A glutamate on one strand of the antibiotic biosynthesis monooxygenase from Gaiella occulta is the landmark of this site. It directly follows an aspartate, with arginines on one side and a largely nonpolar stretch of strand and helix on the other. The binder is an antibody Fv, and each chain is numbered sequentially as shown. Every structure and outcome here is a computer prediction, and no binding has been measured.

The target sequence is: MQALEMARFRVAPERVTEMREKRKVALEALRGEFPGLVSEQLVRLDERTWMDLIVWDTRETADTAAERAPQIPEAAAYFGALDEVVAMEHGEVVHSG

The starting antibody is: VH: EVQLVQSGAEVKKPGASVKVSCKASGYTFTNYDMYWVRQAPGQGLEWIGEIDPAKGQANFNEKFKSRATLTVDTSTSTAYLELSSLRSEDTAVYYCARSAELPYWGQGTLVTVSS VL: DIQMTQSPSSLSASVGDRVTITCKASQNIYWFLAWFQQKPGKAPKGLIRSGSELQSGVPSRFSGSGSGTDFTLTISSLQPEDFATYYCQQALELPLTFGQGTKVEIK

Modelled complex:
């Protein structure tokens, strides 16, 4: 069963370009480390609040990726471009269209 | 350079209120949440609440929710903590800090509550 | 609420020693953990964010590791100025919660 990772975070508007560039590099590294990364979306909720939506092939892959991502230099660089993380949640994907 | 400069020490009697200010500089005030933390003498750190300065929306530790008010004045880049119905156990240093992982701290404001 | 438990509560070490402080969360906090240093009479100072990211201006002898529930702050070669109390803090959810602190004393 696929799992959805939902990370809500904040980044100052002047840092958005840096964040998006680092996110692109981080995702390339994460896809290389975790073939189970199925899809990703980046959503803007307001001027400084964003949400990362990542679908993983299994909840186990999602948990392993979350545990190991800080050890991946490109992922750590992306995390450093965020001003704060507001929430991090996982859900089960029961339907996709 | 990010700076958080707090108001001076206060001495209060039980039942009174205190309002601590935290003036921010070196960044765009409305881009970052402001957090309030206290530390009683010889004790650890305790989170009071946080405020989104753009929206004026606050969240509180349940322990303080009935007595604490968080406000901002965006025109002066200043955050305020008001704590009412003070008790002797409210004697502490009160800190403001920017962002959830608290990378920048104010210098602290000692509030002493005594008869 | 997420409880944060540090160990040890205190330790004594000599200049040059490797010091390790551990922090355990009552539930998975992924990498959303910060470490602070506080000297007597001073505000806390951020050392580590996101479990392992060194804050600007912090000496490289400080490092953070771990994820999930178990985290470690390491001082690779203790210096006289490292005499302080160290705190961990989870930043995953409100209320923000702190470890009880670890006092580091220089012999």
């Amino acid at each position: 069963m696929q799992a959805l990772e939902m990370a809500r975070f904040r980044v100052a508007p002047e840092r958005v370009t840096e964040m998006r560039e680092k996110r692109k590099v981080a995702l390339e590294a994460l896809r290389g480390e975790f073939p189970g990364l199925v899809s990703e979306q980046l959503v803007r909720l307001d001027e400084r609040t964003w949400m990362d939506l990542i679908v993983w092939d299994t909840r186990e892959t999602a948990d392993t990726a979350a545990e190991r991502a800080p050890q991946i230099p490109e992922a750590a660089a992306y995390f450093g471009a965020l001003d704060e993380v507001v929430a991090m949640e996982h859900g089960e994907v029961v339907h996709s269209g | 350079e990010v700076q958080l400069v707090q108001s001076g020490a206060e001495v209060k009697k039980p039942g009174a209120s205190v309002k601590v200010s935290c003036k921010a500089s070196g960044y765009t005030f409305t881009n970052y949440d402001m957090y309030w933390v206290r530390q009683a003498p010889g004790q650890g750190l305790e989170w009071i609440g946080e405020i989104d300065p753009a929206k004026g929306q606050a969240n509180f530790n349940e322990k303080f929710k009935s007595r604490a008010t968080l406000t901002v004045d965006t025109s002066t880049s200043t955050a305020y903590l008001e704590l009412s119905s003070l008790r002797s156990e409210d004697t502490a240093v009160y800190y403001c800090a920017r962002s959830a992982e608290l990378p920048y701290w104010g210098q602290g404001t000692l509030v002493t509550v005594s008869s | 609420d997420i409880q944060m438990t540090q160990s040890p509560s205190s330790l004594s070490a000599s200049v040059g020693d490797r010091v390790t402080i551990t922090c355990k969360a009552s539930q998975n906090i992924y990498w959303f953990l910060a470490w602070f240093q506080q000297k007597p009479g001073k505000a806390p100072k951020g050392l580590i964010r996101s479990g392992s990211e060194l804050q600007s201006g912090v000496p490289s002898r400080f490092s953070g590791s771990g994820s999930g529930t178990d985290f470690t702050l390491t001082i690779s070669s203790l210096q006289p100025e490292d005499f302080a109390t160290y705190y961990c803090q989870q930043a995953l959810e409100l209320p923000l919660t702190f470890g009880q602190g670890t006092k580091v004393e220089i012999k």

Each variant is compared with the parent sequence, meaning the best design up to that point.

If heavy-chain S99G were made, would binding to the target be predicted to suffer? Yes, it would. Ser99, in CDR-H3, only grazes the target's Asp83 and Glu84, yet with glycine the antibody cannot be placed reliably. Such light contact does not explain the loss, though glycine may make the loop too flexible.

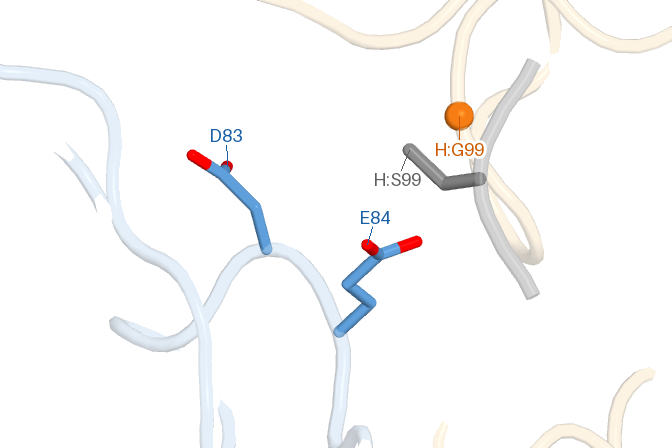
Heavy-chain S99G beside target Asp83 and Glu84, with the old side chain in gray, the new one in orange and target residues in blue. In every panel, a dashed line is a polar contact in that particular model; the text goes by what most predictions agree on, which may be fewer bonds.

Quick sanity check on heavy-chain S99R: predicted gain, loss, or wash? Gain. Where serine hardly reached, arginine lies against the target's Glu84 and forms a salt bridge with it, replacing a hydrogen bond from heavy-chain Tyr35. Heavy-chain Glu101 also gains a salt bridge to target Arg15, and light-chain Glu53 a hydrogen bond to the backbone of target Gly80. A long, positive side chain seems to suit this acidic spot, and S99R joins the parent sequence.

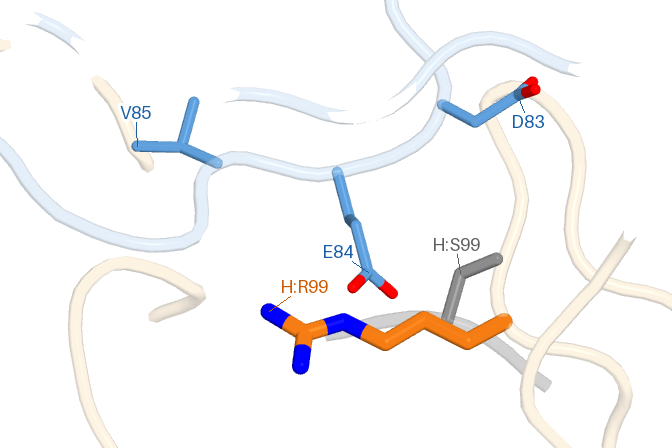
Heavy-chain S99R with target Asp83, Glu84 and Val85.

Is the heavy-chain N31A variant expected to keep, gain or lose binding to the target? It is likely to lose binding. Asn31, in CDR-H1, rests against Pro13 and hydrogen-bonds to Glu14 in a target loop. Alanine does neither, making only a backbone hydrogen bond to target Arg48, and the light chain's contacts with target Gly80 also disappear. The asparagine's amide probably matters, since a methyl group cannot replace its hydrogen bond.

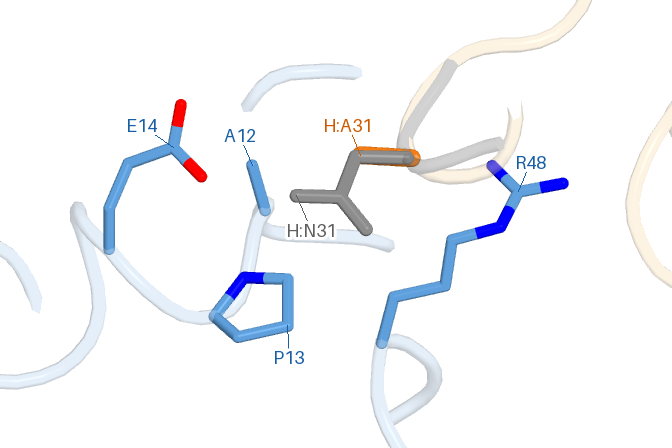
Heavy-chain N31A with target Ala12, Pro13, Glu14 and Arg48.

Is predicted binding preserved, improved, or reduced following heavy-chain N31R? Reduced. Arginine could in principle pair with the target's Glu14, but the asparagine's contacts with Pro13 and Glu14 give way to an uncertain binding position. The side chain may be too long, or repelled by target Arg48. Taken with the alanine result, this suggests a need for a compact polar residue.

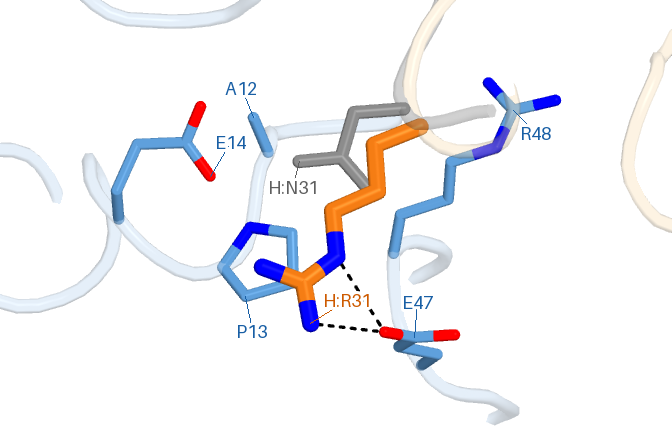
Heavy-chain N31R with target Ala12, Pro13, Glu14, Glu47 and Arg48.

Would you estimate that heavy-chain D33E improves, impairs, or maintains binding? It likely impairs it, and severely. Asp33, in CDR-H1, forms salt bridges with the target's Arg10 and Arg48 but also sits close to the like charge of Glu84. With glutamate, no dependable complex emerges. The extra methylene may push the negative charge nearer Glu84 or crowd a tight space.

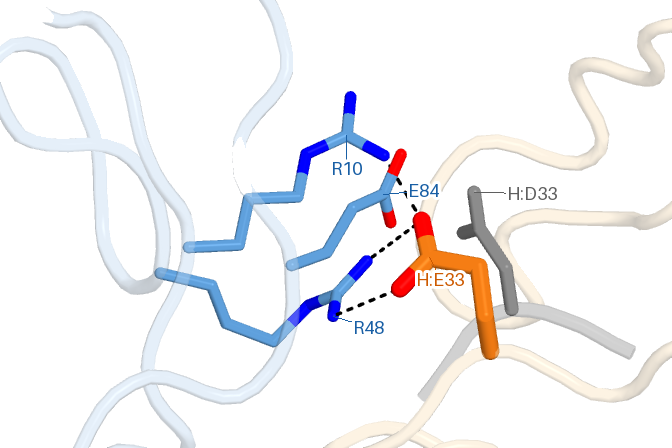
Heavy-chain D33E with target Arg10, Arg48 and Glu84.

If heavy-chain D33N were made, would binding be expected to suffer? No, it is predicted to improve greatly. Asparagine gives up the aspartate's salt bridges, but it hydrogen-bonds to target Arg48 and brings no negative charge toward Glu84. Relief of that repulsion, with no added length, plausibly outweighs the lost ion pairs.

Neighboring contacts shift too. Heavy-chain Glu101 meets target Ala81 and nears the like-charged Asp83, whose backbone now hydrogen-bonds to light-chain Arg49. Heavy-chain Asp52 loses a salt bridge to target Arg10, and some light-chain contact with target Gly80 goes. The parent sequence now carries heavy-chain D33N/S99R.

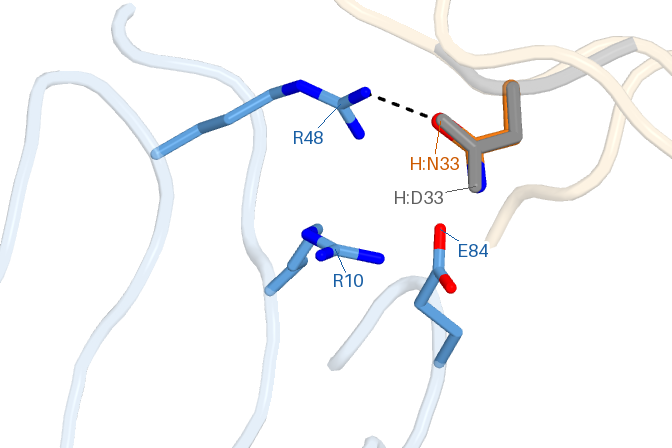
Heavy-chain D33N with target Arg10, Arg48 and Glu84.

Now for light-chain L92F: is the prediction a gain, a loss, or a wash? A wash. Leu92, in CDR-L3, skims the target's Val85, Val86 and Met88, and phenylalanine just brushes Val85 and Met88. The larger ring apparently finds no extra surface to bury, so leucine stays.

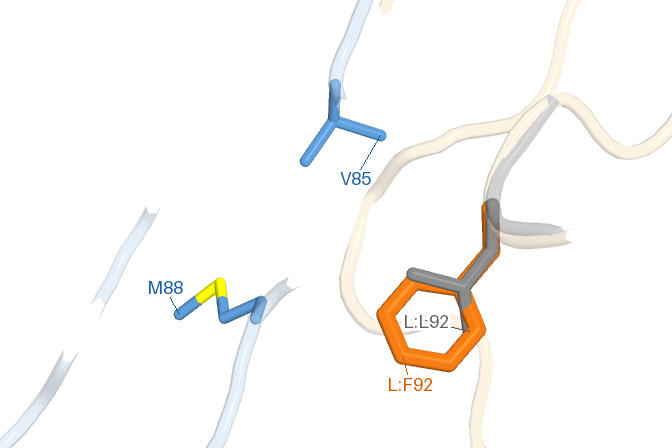
Light-chain L92F with target Val85 and Met88.

Should the heavy-chain Y32L variant be expected to keep, gain or lose binding? It is likely to lose a great deal. Tyr32, in CDR-H1, fits against the target's Ala12 and Asp83 and hydrogen-bonds to Glu14. Leucine has neither the flat ring nor the hydroxyl, and the antibody's placement becomes unreliable. Hydrophobic bulk alone appears insufficient here.

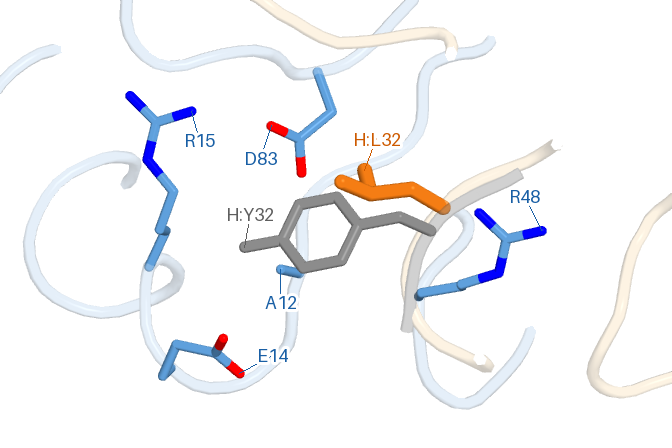
Heavy-chain Y32L with target Ala12, Glu14, Arg15, Arg48 and Asp83.

Following heavy-chain Y32E, is modelled binding preserved, improved, or reduced? Sharply reduced. Glutamate removes the ring that lay against target Ala12 and Asp83 and would put a negative charge near Asp83 and Glu14. Again the complex is left in doubt. Since a nonpolar and an acidic substitute both fare badly, tyrosine's combination of ring and hydrogen-bond donor is probably what fits.

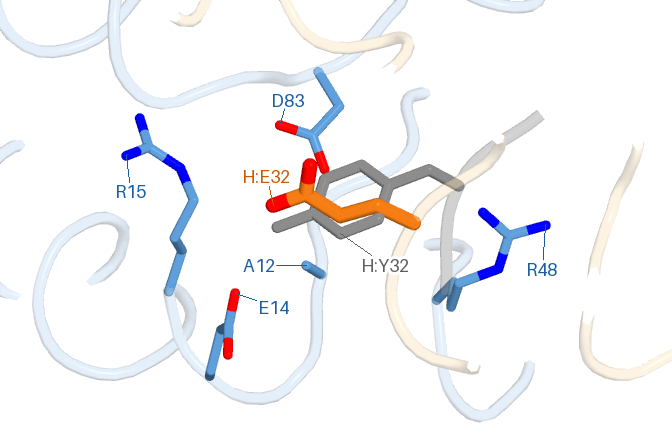
Heavy-chain Y32E with target Ala12, Glu14, Arg15, Arg48 and Asp83.

Is light-chain Y30T likely to improve, impair, or maintain binding? It is predicted to impair it. Tyr30, in CDR-L1, covers Ala66 on a target helix and Met88 and His90 on a strand. Threonine makes no consistent contact, presumably because it is too short to span them. Renewed packing of light-chain Arg49 against target Gly80 does not compensate.

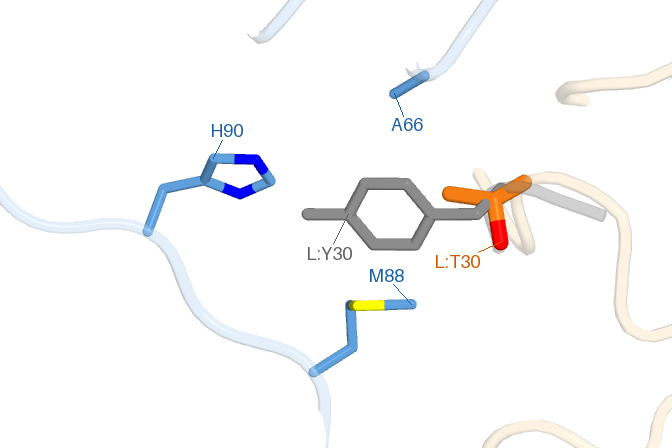
Light-chain Y30T with target Ala66, Met88 and His90.

If heavy-chain R99S were made, would predicted binding suffer? Yes, badly. Restoring serine removes the packing and salt bridge with target Glu84, leaving only a faint touch on Asp83. Heavy-chain Glu101 also lets go of target Arg15 and Ala81. Heavy-chain Tyr35 and Ala100 engage Glu84 instead, and the backbone of heavy-chain Asn31 bonds to target Arg48, but these fall short. Arginine thus remains valuable with heavy-chain Asn33 in place, perhaps partly by positioning the rest of CDR-H3.

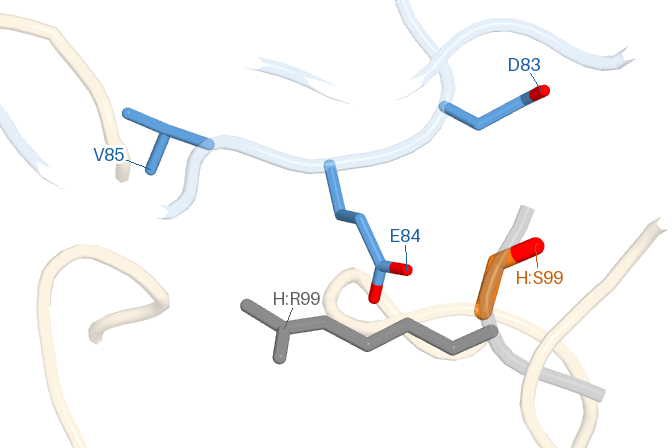
Heavy-chain R99S with target Asp83, Glu84 and Val85.

Quick check on light-chain R49V: computed gain, loss, or wash? Loss. Although it is a framework residue, Arg49 hydrogen-bonds to the target backbone at Gly80, Leu82 and Asp83, where a helix runs out into a loop and strand. Valine only just reaches Gly80. The likely reason is that backbone carbonyls need donors, which arginine supplies and valine's side chain lacks.

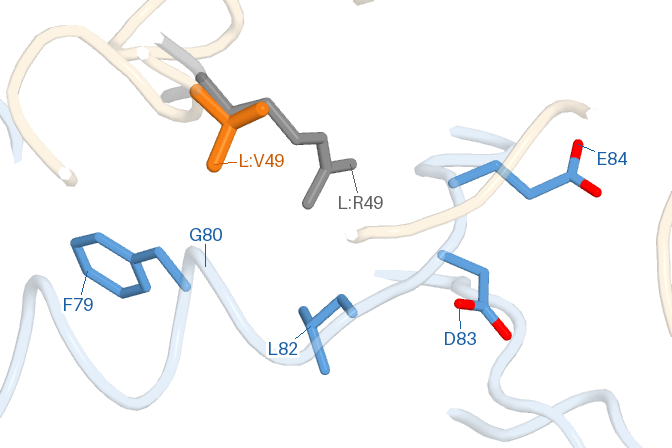
Light-chain R49V with target Phe79, Gly80, Leu82, Asp83 and Glu84.

Is the light-chain E53N variant expected to keep, gain or lose binding? It is likely to gain. Glu53, in CDR-L2, leans on the target's Gly80, whereas asparagine hydrogen-bonds to the backbone of Ala76 in the same helical stretch. A neutral amide can donate to a carbonyl as a carboxylate cannot, and it is probably easier to bury. This mutation is carried into the parent sequence.

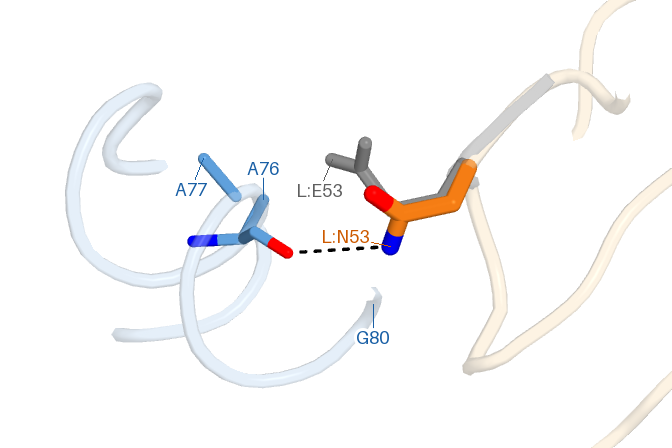
Light-chain E53N with target Ala76, Ala77 and Gly80.

Is predicted binding preserved, improved, or reduced by light-chain F32Y? Preserved. At this CDR-L1 position, phenylalanine and tyrosine both sit against the target's Val85 and Met88. The shared ring seems to do the work, as the added hydroxyl finds no partner on the target. The parent sequence keeps phenylalanine.

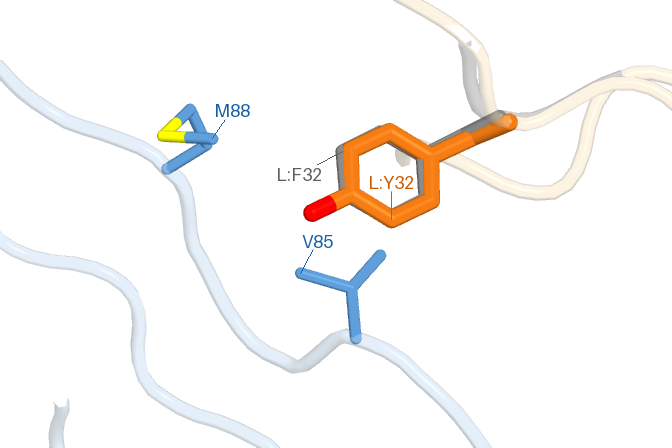
Light-chain F32Y with target Val85 and Met88.

What is your estimate for light-chain S50A: does it improve, impair, or maintain binding? It likely maintains it. Ser50, in CDR-L2, nestles against the target's Phe79, and alanine does the same, so the hydroxyl appears dispensable. Light-chain Ser67 loses its packing against target Glu67 at no evident cost. With nothing gained, serine is retained.

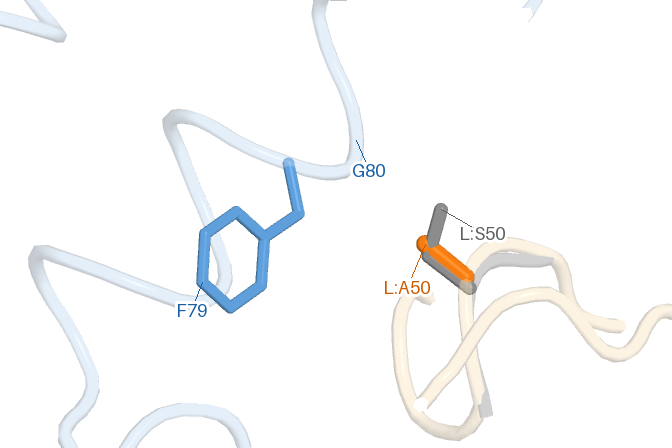
Light-chain S50A with target Phe79 and Gly80.

The best design overall combines heavy-chain D33N/S99R with light-chain E53N. It is predicted to bind far better than the starting antibody, and its interface is modelled with confidence.

Its sequence is: VH: EVQLVQSGAEVKKPGASVKVSCKASGYTFTNYNMYWVRQAPGQGLEWIGEIDPAKGQANFNEKFKSRATLTVDTSTSTAYLELSSLRSEDTAVYYCARRAELPYWGQGTLVTVSS VL: DIQMTQSPSSLSASVGDRVTITCKASQNIYWFLAWFQQKPGKAPKGLIRSGSNLQSGVPSRFSGSGSGTDFTLTISSLQPEDFATYYCQQALELPLTFGQGTKVEIK

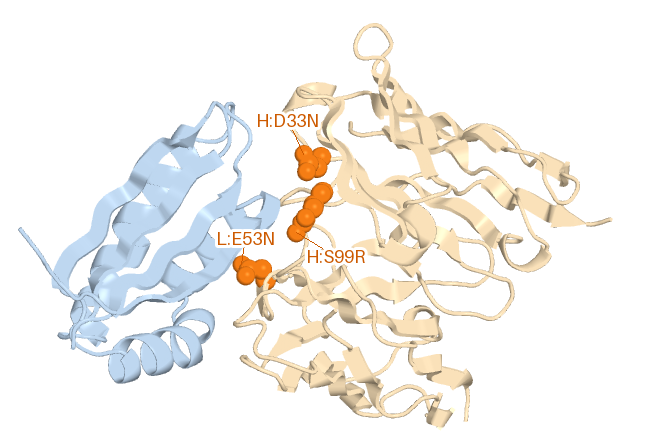
The whole final complex, with the target in pale blue, the antibody in pale orange and the side chains that differ from the start as orange spheres.

Around the target's Glu84, the predictions favor a long, positive side chain at heavy-chain position 99 and a short, neutral amide at heavy-chain position 33, which can still bond to target Arg48. The target loop from Ala12 to Arg15 is best served by heavy-chain Asn31 and Tyr32, which combine close packing with hydrogen bonds. Salt bridges from heavy-chain Asp52, Lys55 and Glu101 to target Arg48, Asp46 and Arg15, respectively, complete this side, though those residues were not varied.

The target backbone from Ala76 to Asp83 calls for hydrogen-bond donors, namely light-chain Arg49 and Asn53. The patch around target Ala66, Phe79, Val85 and Met88 is matched by aromatic rings from light-chain Tyr30, the untested Trp31, and Phe32. There is modest latitude in the light chain, with phenylalanine or tyrosine at 32, serine or alanine at 50, and leucine or phenylalanine at 92.

In the heavy chain, the predictions argue against acids at 32 or 33, leucine at 32, alanine or arginine at 31, and glycine or serine at 99. In the light chain, they argue against shortening Tyr30 or Arg49 and against an acid at 53. Above all, they suggest judging a salt bridge together with its surroundings, because a neutral hydrogen bond can serve better when a like charge sits next door.